The target is a resolvase-like protein from Kribbella. Its site is largely helical, with adjoining loop and strand residues, and mixes charged and nonpolar side chains.

Target sequence: MFDHPLAYAYLCAYLLPCASEVNRTKERLNAFAAASGLELAATFVEDDARRPLAFERFFRAVVRDQVEVVLLPSLLHVMVLGSPGRIREYFEAATEARIVIIDQDVTNLVGEAIS

Starting binder, an antibody Fv: VH: EVQLQQSGAELVKPGASVKLSCTASGFTITEEWMHWVKQRPEQGLEWIGRIDAKYRDTKYDPKFQGKATITADTSSNTAYLQLSSLTSEDTAVYYCARGKPNPYWGQGTTLTVSS VL: DIVLTQSQKFMSTSVGDRVSVTCKASQNVFEVFAWYQQKPGQSPKALIYSGSRRHSGVPDRFTGSGSGTDFTLTISNVQSEDLAEYFCQQSFSEPKTFGGGTKLEIK

The two are predicted to dock like this:
């Protein structure tokens, strides 16, 4: 019997003001996954905007492990990689995983990017 | 056991429309993206588009925009490909496929467009 | 669109041999890459996905290697049932694209 769809998360620590806020963000990601019936199995934390190696590991892990859903606090966490809309499109096309944003002020309830 | 069962061969006249079906078993079509592929001997394999049935999100190769419409009926676990304004160029074998966790293809549906 | 080039359109080999089918992508597709086998009259069947992972039921003699732009499917100890056309595919970028195919003939 399969329990829950697998999810991974990604966040950039350098976008957050302190270590305690990084921890609260991880707690919010875990709480969101639990409320959504997802198994959040890993959270990738980026420390270096110039060399986003954690993003590369995240991407490769999503592909390798065939992850269904990926969680981000907001699309700002991928802005260092380029336009958030283009990054979202490329990531979802390559992985077939759905990007879900947990901190959205929303005009759209189905996980589409909000500008 | 994953299976994709496609509808039977179609013989249609130019200018008509046709709707091909692909019924999944062994998984639920809201769990994974469903893809459609066209095969002709001289042109090889061409990706038409895909649907994320959970969020009713579709994407097409620009060459098929306006020609193809991909839909899904989650209650029957079936994806559909509708082709409009048929011409002889639409004569082909059409496959549905699931791309992950690992690829599975249906048996194909032969469409013949003949006056 | 990412173009996949299989420069070898036809290959001939003998049972027991080792053969390599190559595919080159026009830009980096990382490991988001697959190999398919299509026997005459059948639908394509997956051999390799994610660059090097074997699909269930695929014999160990099929191996996928490479990443980025240069990919190889190697068939060791070729068997008569390996008579087929072999296609590469990238799924990194939409539209997803396929190579032109390599027909393997067994002497």

Binder residues carry H: or L: for the heavy or light chain, target residues have no prefix, and numbering is sequential along each chain. All structures and replacement effects here are computed predictions, not measurements.

## Candidate 1

Problem: In which direction does H:H35→Y/L:F30→V move predicted binding?

Solution: Downward; predicted binding deteriorates. In the starting design, H:H35 in CDR-H1 hydrogen-bonds to E96, and L:F30 in CDR-L1 rests against F59. The candidate cannot be placed reliably, and neither replacement can be blamed alone. The start remains the running best.

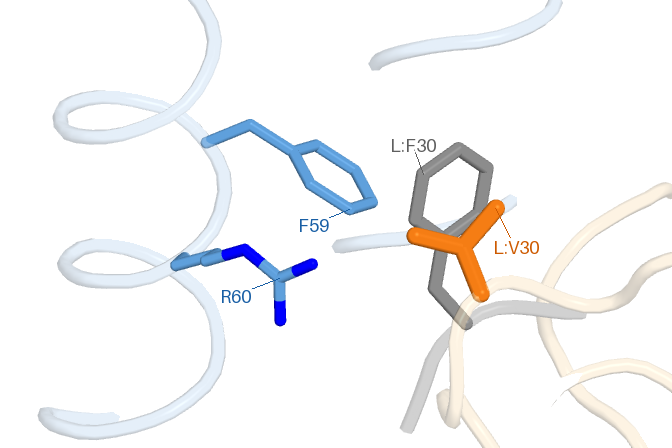
L:F30→V near F59 and R60, overlaid on the earlier pose, with the old side chain gray, the new orange and target residues blue. Dashes in these pictures mark polar contacts in a single prediction; the text follows the consensus of the predictions, so the two can differ.

## Candidate 2

Problem: Might H:H35→Y/H:D52→N make this a weaker binder?

Solution: Yes, weaker by prediction. H:D52 in CDR-H2 only grazes R98 beforehand, and the new contacts are uncertain. Bulky tyrosine may be unable to copy histidine's bond to E96, but it is never tested alone.

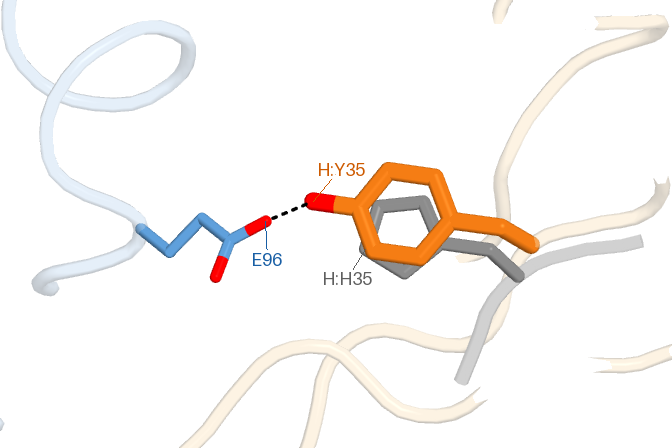
H:H35→Y beside E96.

## Candidate 3

Problem: Is H:K59→H/L:E31→Y positive, negative or null for predicted affinity?

Solution: Negative, most likely. H:K59 in CDR-H2 forms a salt bridge with E89, as L:E31 in CDR-L1 does with R60. No dependable pose emerges, but largely neutral rings would plausibly forfeit this charge pairing.

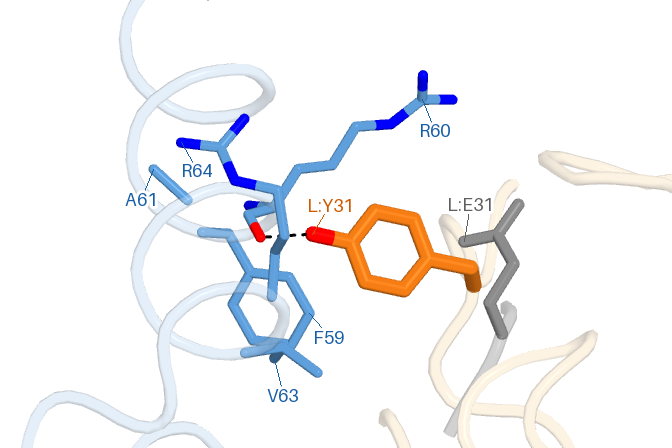
L:E31→Y with F59, R60, V63 and R64.

## Candidate 4

Problem: What verdict describes the predicted binding consequence of H:P101→T/L:S91→I?

Solution: Decline. H:P101 in CDR-H3 lies against Q66, while L:S91 in CDR-L3 skims A93 and A94. Losing proline could loosen its loop, or isoleucine could crowd its neighbors; the modelled complex is too uncertain to say.

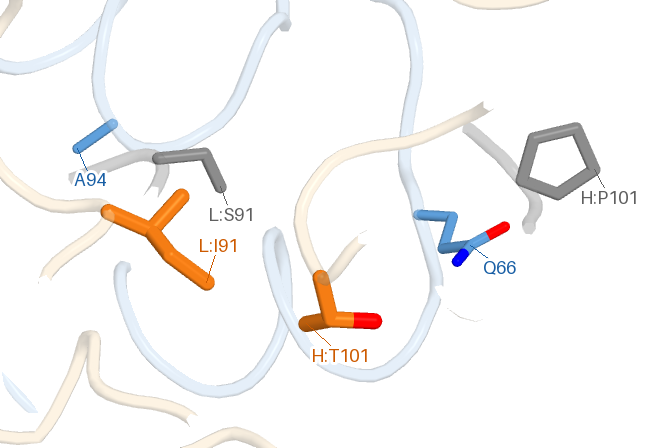
H:P101→T/L:S91→I with Q66 and A94.

## Candidate 5

Problem: Which way does binding shift with H:Y55→K?

Solution: Upward; predicted binding improves. This CDR-H2 position trades tyrosine's packing against R98 for a lysine salt bridge with E92. That pairing apparently outweighs the nearby positive charge of R88. The candidate becomes the running best.

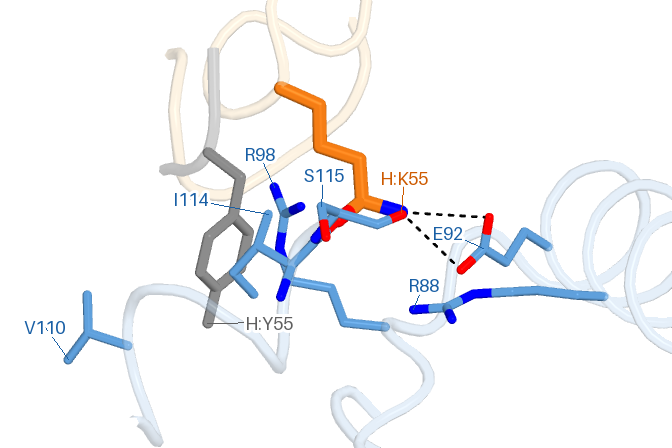
H:Y55→K with R88, E92 and R98.

## Candidate 6

Problem: Could you tell me whether H:K54→Q weakens binding?

Solution: Not weaker, just about equivalent in the prediction. H:K54 in CDR-H2 leans on I114 and on the like-charged R98. Glutamine hydrogen-bonds to R98 instead, and H:K100 gains contact with Q66. Reduced repulsion may offset lost packing. The running best is unchanged.

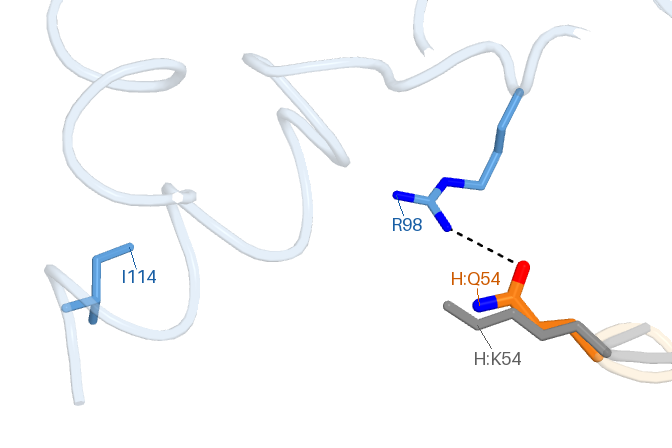
H:K54→Q with R98 and I114.

## Candidate 7

Problem: How does L:Y49→W/L:F92→V rate for predicted affinity: positive, negative or null?

Solution: Strongly negative, most likely. Framework residue L:Y49 sits against Q66, and L:F92 in CDR-L3 covers F59 and A94. The candidate has no trustworthy placement. Tryptophan may be too large, valine too small, or both.

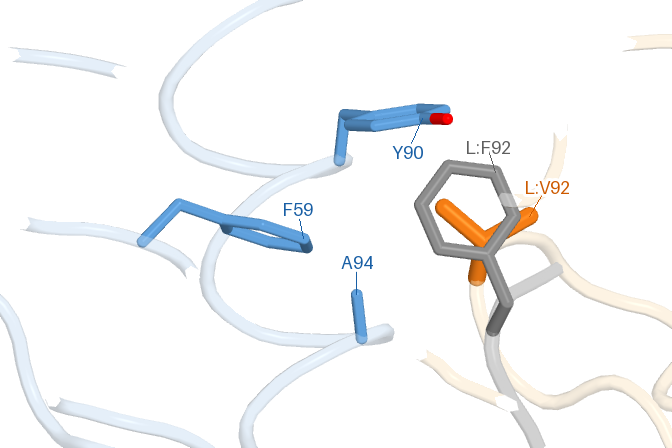
L:F92→V with F59, Y90 and A94.

## Candidate 8

Problem: What does H:K54→Q/H:K100→R bring to predicted binding?

Solution: Improvement. H:Q54 keeps packing against R98 without the charge conflict, but leaves I114. In CDR-H3, H:K100 bonds to the backbone of V67 and E96; arginine bonds to that of Q66 and V67, and lies against Q66 as well as E96. H:P101 also gains contact with Q66.

Since H:K54→Q alone changes little, arginine probably supplies the gain, perhaps with glutamine's help. Its broad guanidinium group suits a loop's exposed carbonyls. Both replacements enter the running best.

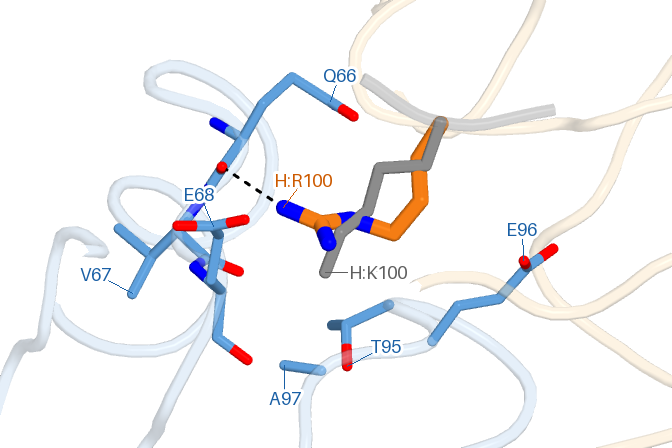
H:K100→R with Q66, V67, T95 and E96.

## Candidate 9

Problem: In which direction, if any, does L:S91→T move binding?

Solution: No real change is predicted. Threonine, like serine, only brushes A93 and A94, so its extra methyl group seems to add little. It is not kept.

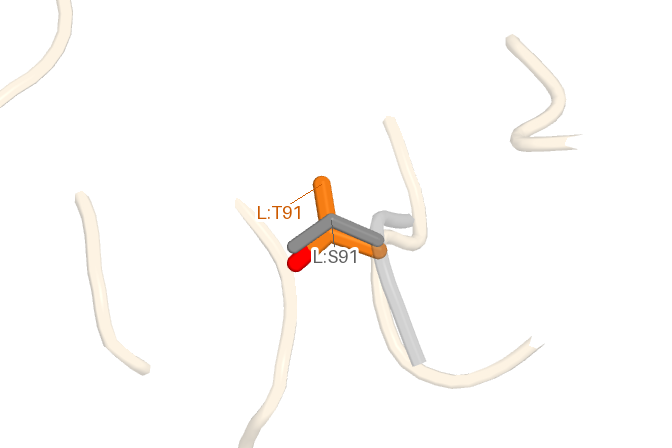
L:S91→T, with no target residue close enough to draw.

## Candidate 10

Problem: Would L:F30→V by itself make a weaker binder?

Solution: Yes, a far weaker one is predicted. The phenylalanine lies against E56 and F59, whereas valine yields no reliable pose. Hydrophobicity alone seems insufficient: the ring's reach and flat face probably matter on this helix.

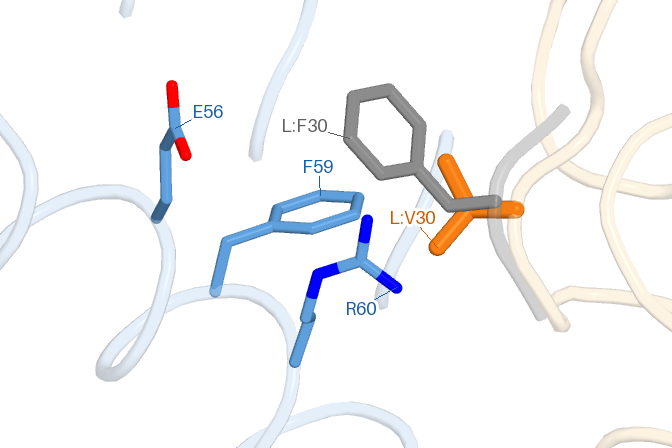
L:F30→V with E56, F59 and R60.

## Candidate 11

Problem: Positive, negative or null: what is L:V32→L/L:E94→D for expected affinity?

Solution: Very negative, most likely. L:V32 in CDR-L1 nestles against F59 and V63, and L:E94 in CDR-L3 meets A93. Both replacements preserve chemistry but alter length, suggesting a close fit at one position or both, though the new geometry is unresolved.

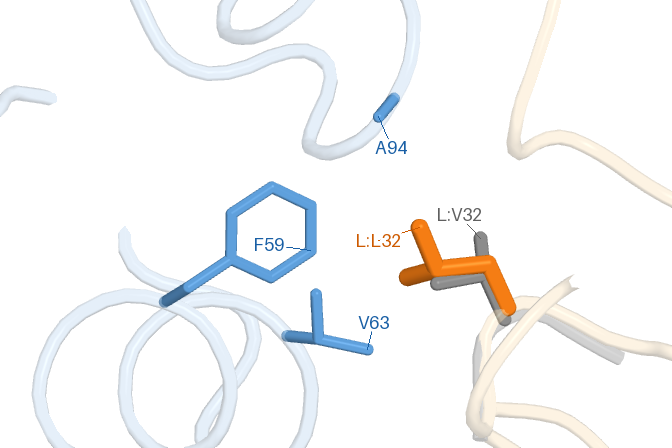
L:V32→L with F59, V63 and A94.

## Candidate 12

Problem: Which word sums up modelled binding after H:R100→D?

Solution: Decline, and a steep one. Arginine bonds to the Q66 and V67 backbone and presses against Q66 and E96. The candidate cannot be positioned with confidence. Aspartate's short side chain cannot donate those bonds, and E96 would presumably repel it.

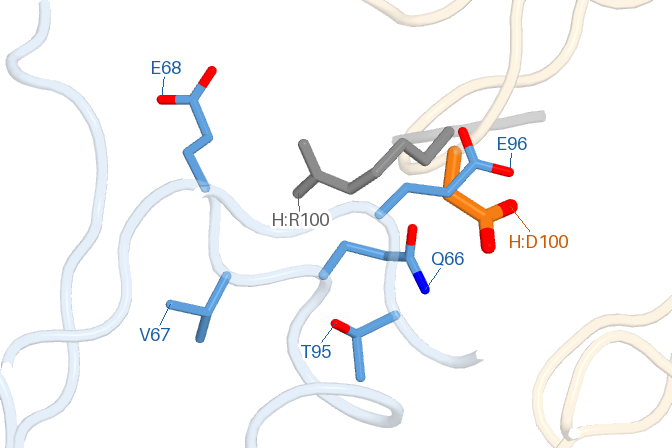
H:R100→D overlaid on the earlier pose, with Q66, V67, E68 and E96.

## Candidate 13

Problem: Which direction does binding take with H:E31→D/L:K96→F?

Solution: Sharply downward, by prediction. H:E31 in CDR-H1 hardly reaches R98, while L:K96 in CDR-L3 hydrogen-bonds to the A93 backbone. Phenylalanine's ring cannot make that bond, but with paired replacements and no credible pose, the cause stays open.

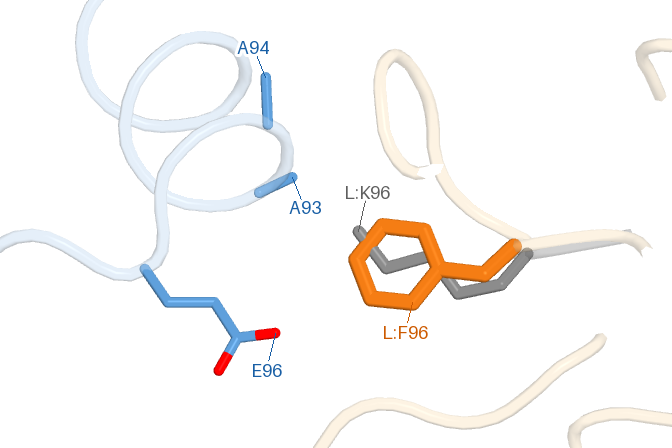
L:K96→F overlaid on the earlier pose, with A93, A94 and E96.

## Candidate 14

Problem: Might H:E32→R leave the binder weaker?

Solution: Not weaker; predicted stronger, in fact. This CDR-H1 glutamate has no consistent contact in the running best, whereas arginine forms a salt bridge with E68, the likely source of the gain. Meanwhile, H:R100 gives up Q66 and V67 and bonds to E96 through its own backbone, and L:R53 settles against Q66. This becomes the running best.

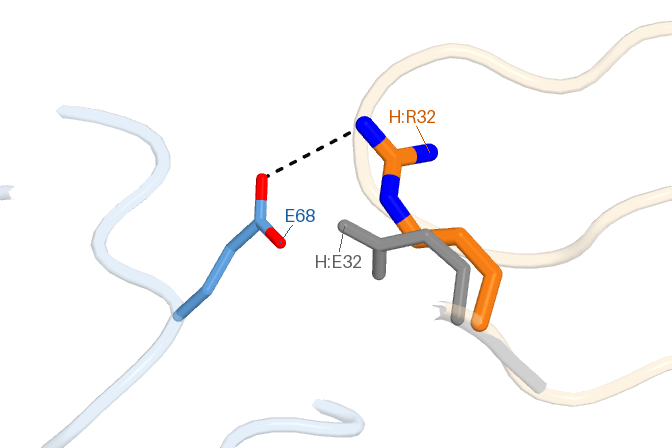
H:E32→R beside E68.

## Candidate 15

Problem: Does H:R32→N rate as positive, negative or null for predicted affinity?

Solution: Strongly negative, most likely. Short, neutral asparagine loses the E68 salt bridge and finds no lasting substitute. H:R100 drops its backbone bond to E96 and returns to Q66 and V67, while H:P101 and L:R53 leave Q66. This suggests that the position needs a long, positive side chain.

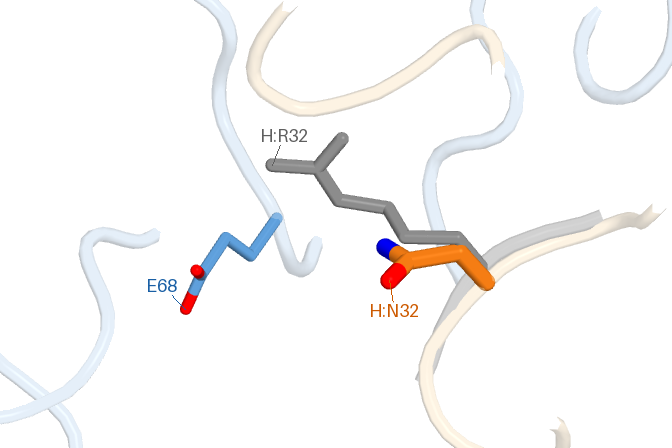
H:R32→N beside E68.

## Candidate 16

Problem: What verdict captures predicted binding after H:R32→N/H:G99→V?

Solution: Decline, by a wide margin. The E68 bridge disappears, along with H:R100's backbone bond to E96 and the packing of H:P101 and L:R53 against Q66. H:R100 picks up Q66 and the T95 backbone. In CDR-H3, H:V99 only grazes E96, as glycine does, and offers no evident rescue.

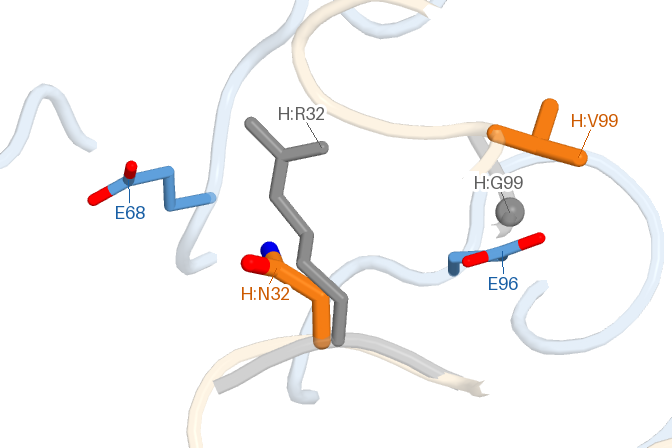
H:R32→N/H:G99→V with E68 and E96.

## What the target wants

The overall best is candidate 14, carrying H:E32→R/H:K54→Q/H:Y55→K/H:K100→R. It is predicted to bind far better than the start, with moderate confidence in its interface.

Final sequence: VH: EVQLQQSGAELVKPGASVKLSCTASGFTITERWMHWVKQRPEQGLEWIGRIDAQKRDTKYDPKFQGKATITADTSSNTAYLQLSSLTSEDTAVYYCARGRPNPYWGQGTTLTVSS VL: DIVLTQSQKFMSTSVGDRVSVTCKASQNVFEVFAWYQQKPGQSPKALIYSGSRRHSGVPDRFTGSGSGTDFTLTISNVQSEDLAEYFCQQSFSEPKTFGGGTKLEIK

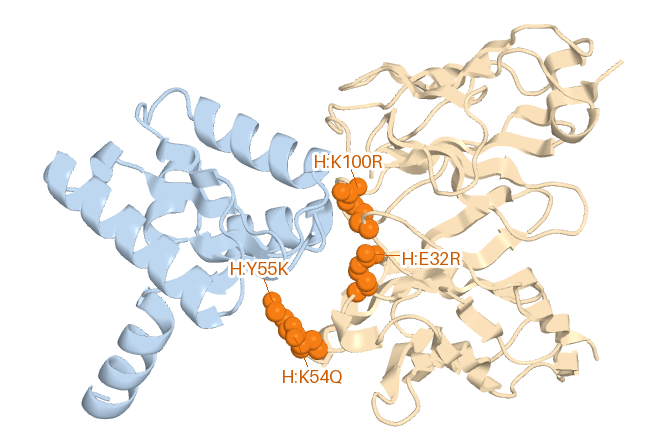
The final complex, target pale blue and binder pale orange, with side chains that differ from the start as orange spheres.

On the heavy chain, the predictions favor long, positive side chains facing acidic groups and exposed backbone: H:R32 at E68, H:K55 at E92, and H:R100 along A94 to E96. Neutral H:Q54 is accepted beside R98. The best model also retains H:K59 paired with E89, H:H35 bonded to E96, and H:W33 against E92, A93 and E96, though none is tested alone.

On the light chain, they favor keeping the nonpolar cover around F59. The evidence is clearest for aromatic L:F30, while support for compact L:V32 and aromatic L:F92 comes from paired replacements. The same caution applies to acidic L:E31 at R60 and the hydrogen-bond donor L:K96 at A93.

The predictions argue against aspartate in place of H:R100, asparagine in place of H:R32, and valine in place of L:F30. Even conservative changes in length deserve care where the light chain meets the target's helices.